# Designing a nanobody against holo-[acyl-carrier-protein] synthase

The target is holo-[acyl-carrier-protein] synthase from unclassified Candidatus Omnitrophota, possibly one domain of it.

Target sequence: MIIGTGIDIIEVSRVKKALDIWGDKFLNRVFTKRELSYANKKKFPHENLAARFACKEAVLKAFGDTRVGVNLKNIEVLNDSKGKPEVILHEEARRFANKNKLNKIIVSMSHTNNYAVSNAILWRNEY

Starting nanobody, numbered sequentially along the chain: DVQLQASGGGSVQAGGSLRLSCVASQNVESFLEIGWYRQVPGSQRERVALIYFFRPNYAGSVEGRFTISRDNAKNSIYLQMNNLKPEDSAVYYCRAEDDDTYWGQGTQVTVSS

Structure prediction before any mutation:
């Protein structure tokens, strides 16, 4: 059954502004090394980072409890062998998911030059 | 050296409103994270509302009732607190973070039944 949904949209310019102001502090606070490595290989790294930021926020909104925290590194967005986005939860986010018997997080991401949007669906087996 | 000055606390009846202010000694946009914590005697400080990466985040207990905002020209952040409840009574602290963590002095909020 679906136990939560979240959606988030972000202006790509906000990611660019964060990089201008905080540089690596922003990147290292929000993204894992694996996420940064993936985004840096892309033609449009800012748009890619913005989509991942929006995905992390969408997952947080789907949890419905912001006390899971502001540590966005614990919501890691990677891609499988087919290029499909996949969420891996760590630390406090994983513990929250286990407490709620979460089986699957399904996400989708898209972006333009100016905006990135992501959604998340939380799914739990009925047993 | 970063200075944070919090003000706007006071006493109000349940259902009322208050607006807290925090003035920083530098541009508030320069902080990676800035916002409000509160503390009831005998408890740890708890997160109320924060702005990080230009976005507000709220504790579940205050979402929909409190609004954090920023005025970069005045080096200030605000916490608009509406529909106050007795459980909102606490000392409220302004907090900012970049490489280091900075705390303002507390301002008392008291909500009577």
């Amino acid at each position: 059954m679906i136990i939560g949904t979240g959606i988030d949209i972000i202006e790509v310019s906000r990611v660019k502004k964060a990089l201008d102001i905080w540089g690596d502090k922003f990147l290292n606070r929000v993204f894992t090394k694996r996420e940064l490595s993936y985004a840096n290989k892309k033609k449009f790294p800012h748009e890619n980072l913005a989509a991942r930021f929006a995905c992390k926020e969408a997952v947080l909104k789907a949890f419905g409890d912001t006390r899971v925290g502001v540590n966005l590194k614990n919501i890691e967005v990677l891609n499988d062998s087919k290029g499909k986005p996949e969420v891996i939860l760590h630390e406090e986010a994983r513990r929250f998911a286990n407490k709620n018997k979460l089986n699957k997080i399904i996400v989708s991401m898209s972006h333009t030059n100016n905006y990135a949007v992501s959604n998340a669906i939380l799914w739990r087996n009925e047993y | 050296d970063v200075q944070l000055q919090a003000s706007g606390g006071g006493s109000v009846q349940a259902g009322g409103s208050l607006r807290l202010s925090c003035v920083a000694s530098q541009n508030v946009e320069s902080f990676l994270e800035i916002g409000w914590y509160r503390q009831v005697p005998g408890s740890q400080r708890e997160r109320v509302a924060l702005i990080y990466f230009f976005r507000p985040n709220y504790a579940g207990s205050v979402e929909g009732r409190f609004t954090i905002s920023r005025d970069n020209a005045k080096n200030s952040i605000y916490l608009q607190m509406n529909n106050l409840k007795p459980e909102d009574s606490a000392v409220y602290y302004c907090r900012a973070e970049d490489d280091d963590t900075y705390w303002g002095q507390g301002t008392q909020v008291t909500v009577s039944s």

Nothing here was measured in a laboratory: all structures and effects on binding are computed predictions.

## 1. Position 30

The first template is the starting nanobody, whose CDR1 residue S30 makes a backbone hydrogen bond with target W22. What happens with S to A at position 30?

Prediction: The mutation is tolerated, and the template stays. A30 keeps the bond, which evidently needs no serine hydroxyl.

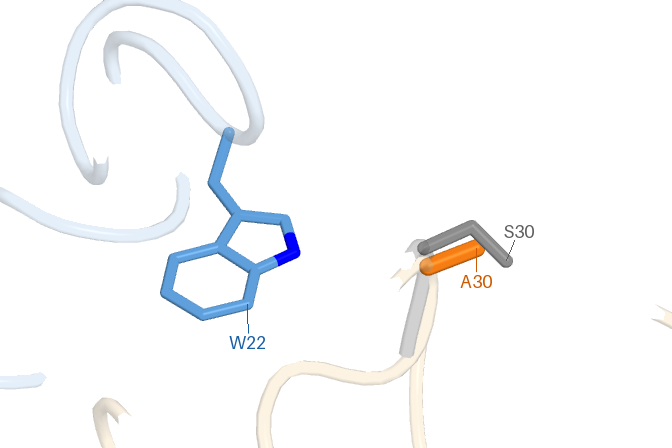
S to A at position 30 beside target W22, with the old side chain gray, the new one orange and target residues blue. Here and below, any dashes link polar atoms that lie close in one sampled model; the discussion ignores those that don't recur across predictions.

## 2. Position 57

Binder N57, in CDR2, has no lasting contact with the target. Does N to S at position 57 matter?

Prediction: The modelled interaction is essentially unchanged, as is the template. Serine also stays clear of the target.

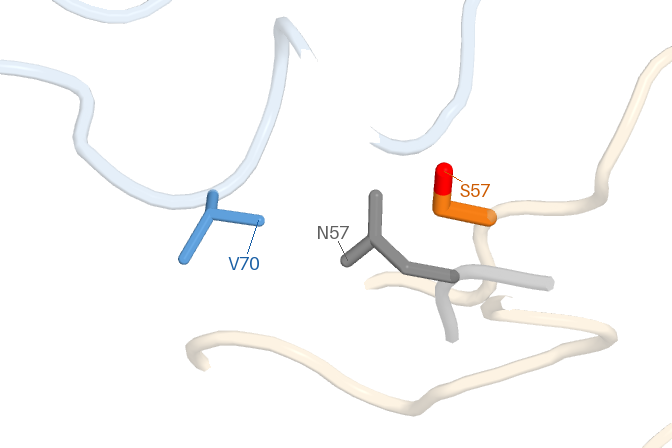
N to S at position 57, with target V70.

## 3. Positions 53 and 55

In CDR2, binder F53 nestles against target W22, F26 and F53. Binder R55 forms a salt bridge with target D8, hydrogen-bonds to the I9 backbone and touches I10, close to the like-charged R14. What follows from F to W at position 53 with R to K at position 55?

Prediction: The pair is damaging and is dropped. No reliable pose emerges. Tryptophan may be too bulky, or lysine may lack arginine's reach and hydrogen bonding.

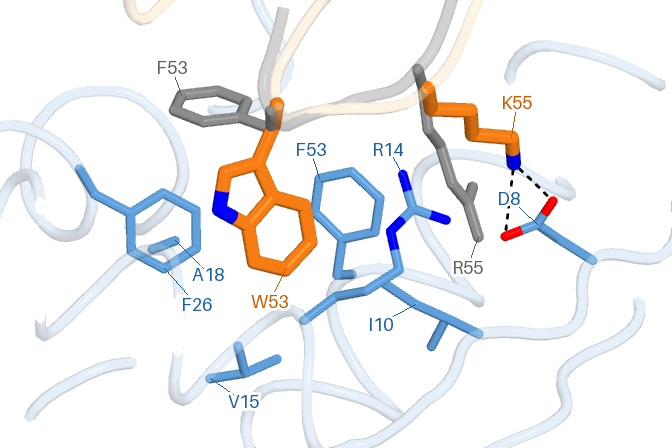
F to W at position 53 and R to K at position 55, with target D8, I10, R14, F26 and F53.

## 4. Position 32

Binder L32, in CDR1, lies against target W22, F26 and R29. How does L to E at position 32 fare?

Prediction: It is tolerated but not adopted. E32 forms salt bridges with target K25 and R29, and binder F54 shifts its contacts. These gains may offset the loss of leucine's packing and of the S30 hydrogen bond.

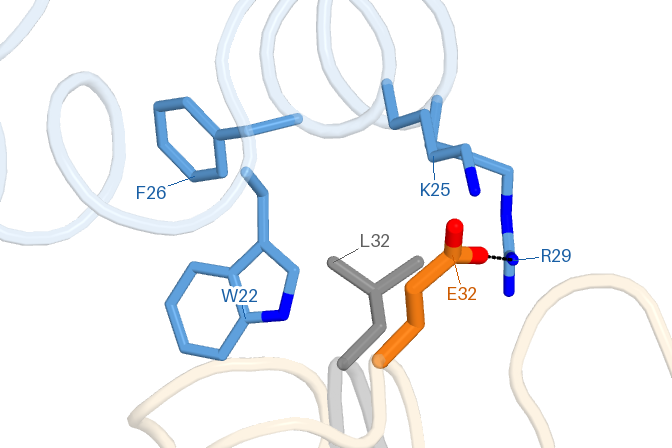
L to E at position 32, with target W22, K25, F26 and R29.

## 5. Positions 54 and 58

In CDR2, binder F54 touches target K17, A18, I21 and W22, while Y58 has no regular partner. What about F to Y at position 54 with Y to V at position 58?

Prediction: The modelled interaction holds level, so the template stands. Y54 rests on target R14 instead, and V58 makes no steady contact. The ring at 54 appears to have alternative resting places.

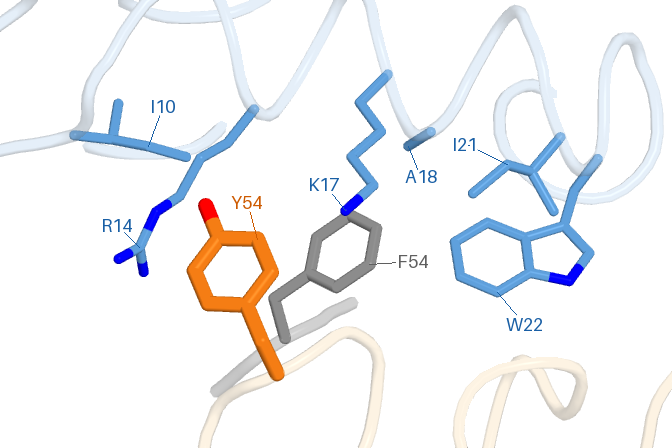
F to Y at position 54, with target R14, K17, A18, I21 and W22.

## 6. Positions 29 and 30

Binder E29, in CDR1, grazes target K17, I21 and W22, and S30 has its backbone bond to W22. What do E to M at position 29 and S to Y at position 30 do?

Prediction: The candidate is tolerated, without replacing the template. Its pose differs, however: Y30 makes a backbone hydrogen bond with target N40 and touches K41, while M29 has no steady partner. A similar outcome can conceal a different arrangement.

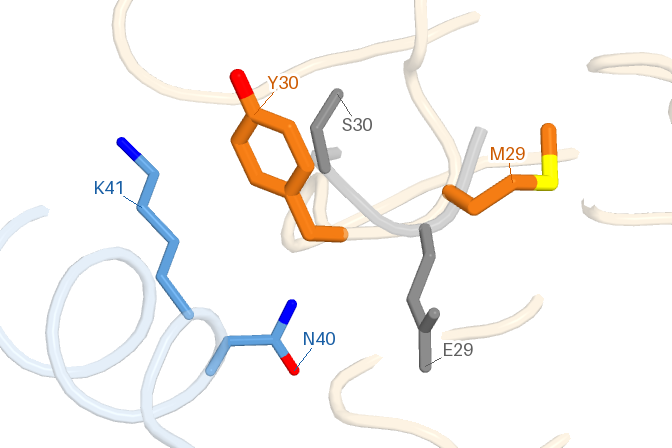
S to Y at position 30 and E to M at position 29 near target N40 and K41, with the old binder laid onto the new pose.

## 7. Positions 52 and 53

Binder Y52, in CDR2, leans on target L72, and binder F53 sits in the target's aromatic cluster. What comes of Y to V at position 52 with F to Q at position 53?

Prediction: The modelled interaction gets weaker, with no dependable pose, and the candidate is discarded. Removing both rings probably sacrifices hydrophobic packing, though their contributions cannot be separated.

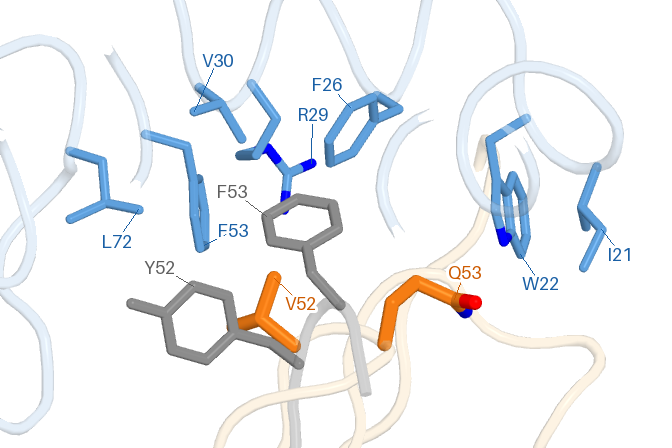
F to Q at position 53 and Y to V at position 52, with target W22, F26, F53 and L72.

## 8. Position 29

Binder E29 only brushes target K17, I21 and W22. Does E to D at position 29, a shorter acid, make a difference?

Prediction: It is tolerated, and the template is retained. D29 gains a backbone hydrogen bond with target W22, apparently too little to shift the balance.

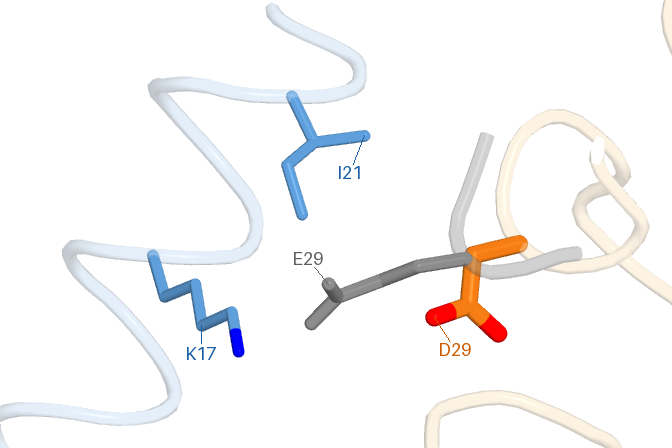
E to D at position 29, with target K17 and I21.

## 9. Position 30

Binder S30 meets target W22 through a backbone bond. What does the extra methyl group of S to T at position 30 do?

Prediction: The effect is neutral, leaving the template in place. As with alanine, the bond survives.

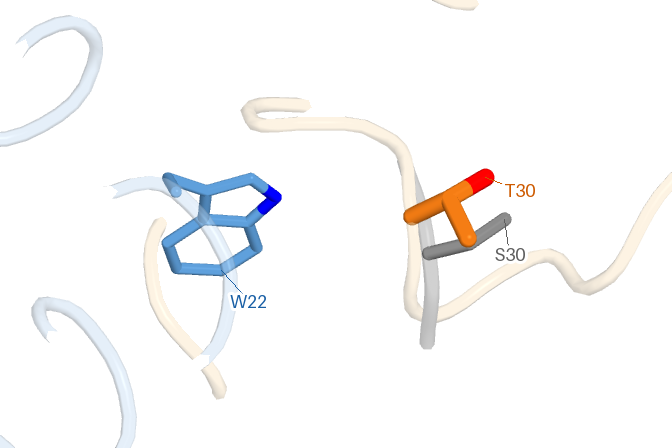
S to T at position 30, with target W22.

## 10. Positions 30 and 58

Binder S30 bonds with target W22, while Y58 lacks a steady contact. How are S to R at position 30 and Y to R at position 58 received?

Prediction: Together they are tolerated but not kept. R30 preserves the backbone bond, and R58 merely skims target D65. Contacts gained and lost elsewhere may cancel out.

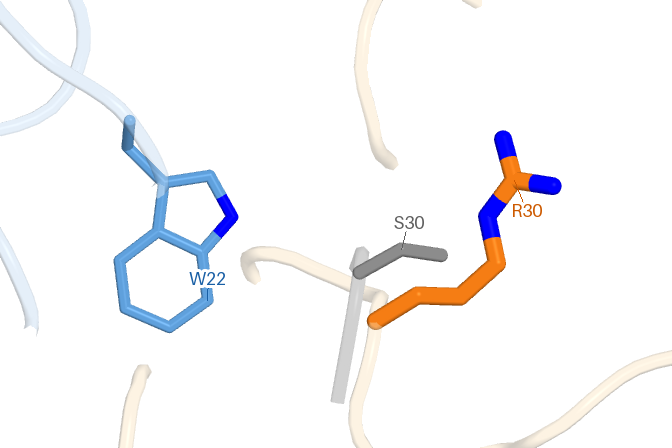
S to R at position 30, with target W22.

## 11. Positions 34 and 57

Neither binder I34, in CDR1, nor N57 consistently touches the target. What results from I to V at position 34 with N to A at position 57?

Prediction: The pair is advantageous and becomes the template. V34 remains out of contact, and A57 just reaches target V68. Elsewhere, binder E29 gains a backbone bond with target W22, Y52 meets target E57, and F54 trades target K17 and I21 for R14. The smaller side chains may let the loops settle differently, but their own contacts do not explain the gain.

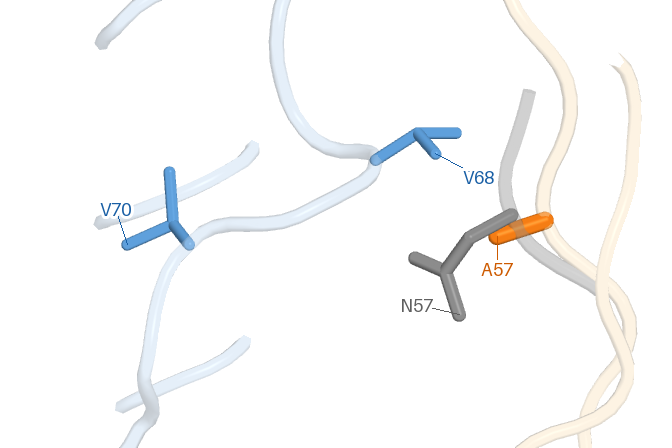
N to A at position 57, with target V68 and V70.

## 12. Positions 29 and 53

Binder E29 now touches target I21 and bonds with W22, while binder F53 is surrounded by target W22, F26, R29, V30 and F53. What happens with E to Q at position 29 and F to K at position 53?

Prediction: The modelled interaction gets much weaker, no credible pose is found, and the template stays. Lysine is the likelier cause, since it would bring positive charge into a largely hydrophobic pocket beside target R29, but it is not tested alone.

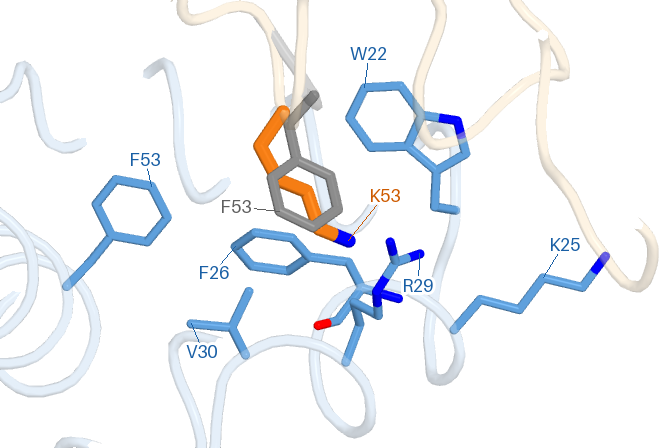
F to K at position 53, laid onto the earlier design's pose, with target W22, F26, R29, V30 and F53.

## 13. Position 54

In this template, binder F54 rests on target I10 and R14. What does F to W at position 54 bring?

Prediction: The modelled interaction gets stronger, making this the new template. W54 keeps those partners and adds target A18, F26 and F53. Its larger ring probably fills the space between them better, outweighing binder R55's lost contacts with target I9 and I10.

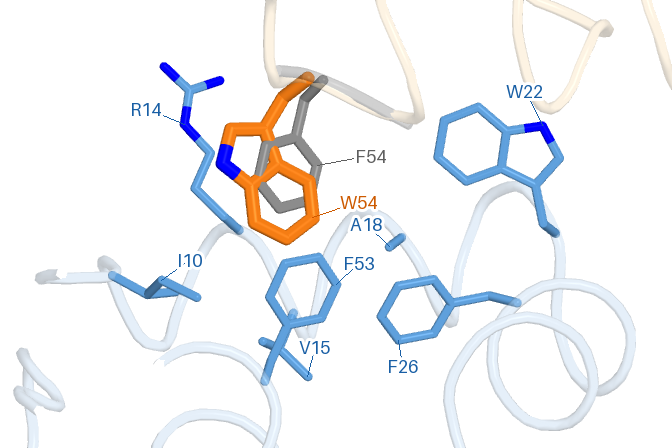
F to W at position 54, with target I10, R14, A18, F26 and F53.

## 14. Positions 29 and 56

Binder E29 now makes only glancing contact with target I21 and W22, and P56, in CDR2, has no steady partner. How do E to L at position 29 and P to T at position 56 fare?

Prediction: They are advantageous, and both enter the template. L29 lies against target W22 and makes a backbone bond with it. T56 has no steady contact, and binder F53 loses touch with target F53. Leucine plausibly suits the tryptophan surface, although removing proline could also help the loop.

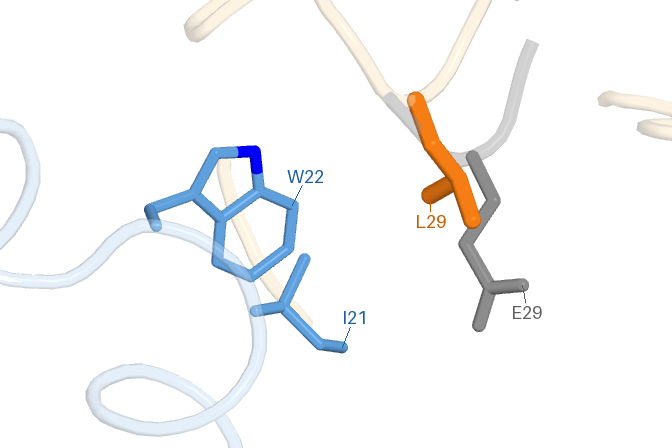
E to L at position 29, with target I21 and W22.

## 15. Positions 52 and 59

Binder Y52 sits against target E57 and hydrogen-bonds to it, while A59, in CDR2, grazes target T66. What follows from Y to W at position 52 with A to G at position 59?

Prediction: The combination is severely damaging and is set aside. W52 contacts target F53 and L72 instead of E57, G59 loses its contact, and binder F53 parts from target V30. The missing tyrosine hydroxyl may be responsible, or glycine may loosen the loop.

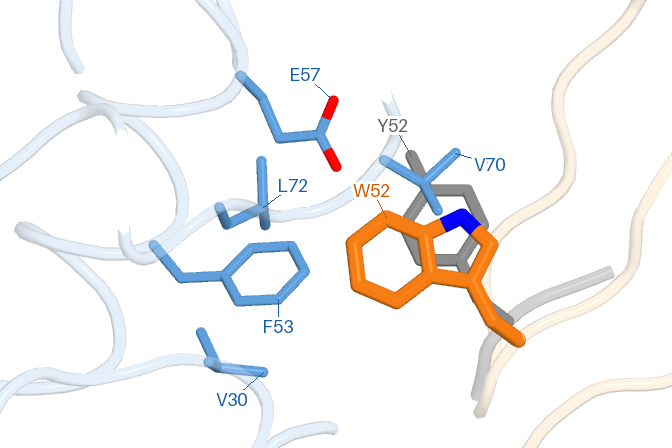
Y to W at position 52, with target V30, F53, E57 and L72.

## 16. Positions 33 and 55

Binder E33, in CDR1, forms a salt bridge with target R29. Binder R55 pairs with target D8 and E57 and touches target F53, near the like-charged K61. What do E to K at position 33 and R to V at position 55 do?

Prediction: The modelled interaction gets far weaker, with no trustworthy pose, and the template stands. Lysine would likely repel target R29, and valine cannot pair with acids, so either mutation could be responsible.

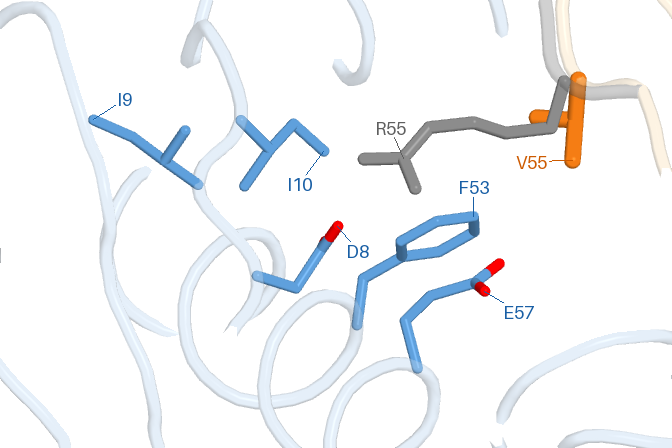
R to V at position 55, laid onto the earlier design's pose, with target D8, F53 and E57.

## What this target wants

The best design is candidate 14, carrying L29, V34, W54, T56 and A57. Its interface is confidently modelled, and its predicted interaction is much stronger than at the start.

Final sequence: DVQLQASGGGSVQAGGSLRLSCVASQNVLSFLEVGWYRQVPGSQRERVALIYFWRTAYAGSVEGRFTISRDNAKNSIYLQMNNLKPEDSAVYYCRAEDDDTYWGQGTQVTVSS

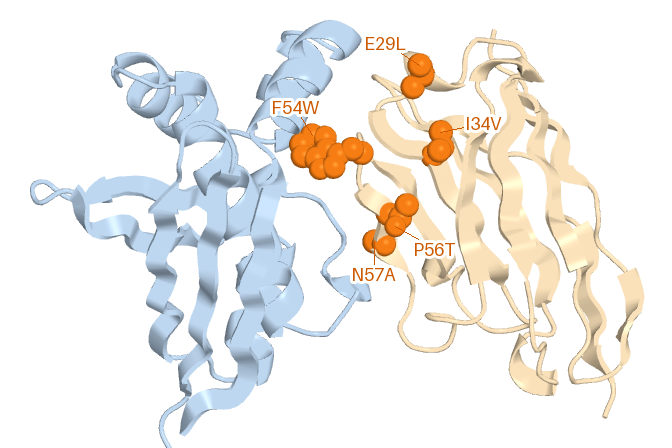
The final complex, with the target pale blue, the binder pale orange and side chains that differ from the start as orange spheres.

The predictions favor an aromatic center in CDR2. Binder F53 fits against target W22, F26, R29 and V30, while tryptophan at 54, the only gain traced to a single mutation, spans target R14, V15, A18, F26 and F53. Binder L29 and L32 add hydrophobic cover on target W22, and L50 covers target V70.

Around this center, they favor matched polar partners: binder R55 for target D8 and E57, tyrosine at 52 for target E57, and acids at 33 and at 97 in CDR3 for target R29. Framework R47 also hydrogen-bonds to the target's T66 backbone.

Binder positions 30 and 58 accept varied side chains, and 32 accepts glutamate. The predictions argue against replacing binder Y52, F53 or R55, or reversing the charge at 33, although each of these warnings comes from paired mutations.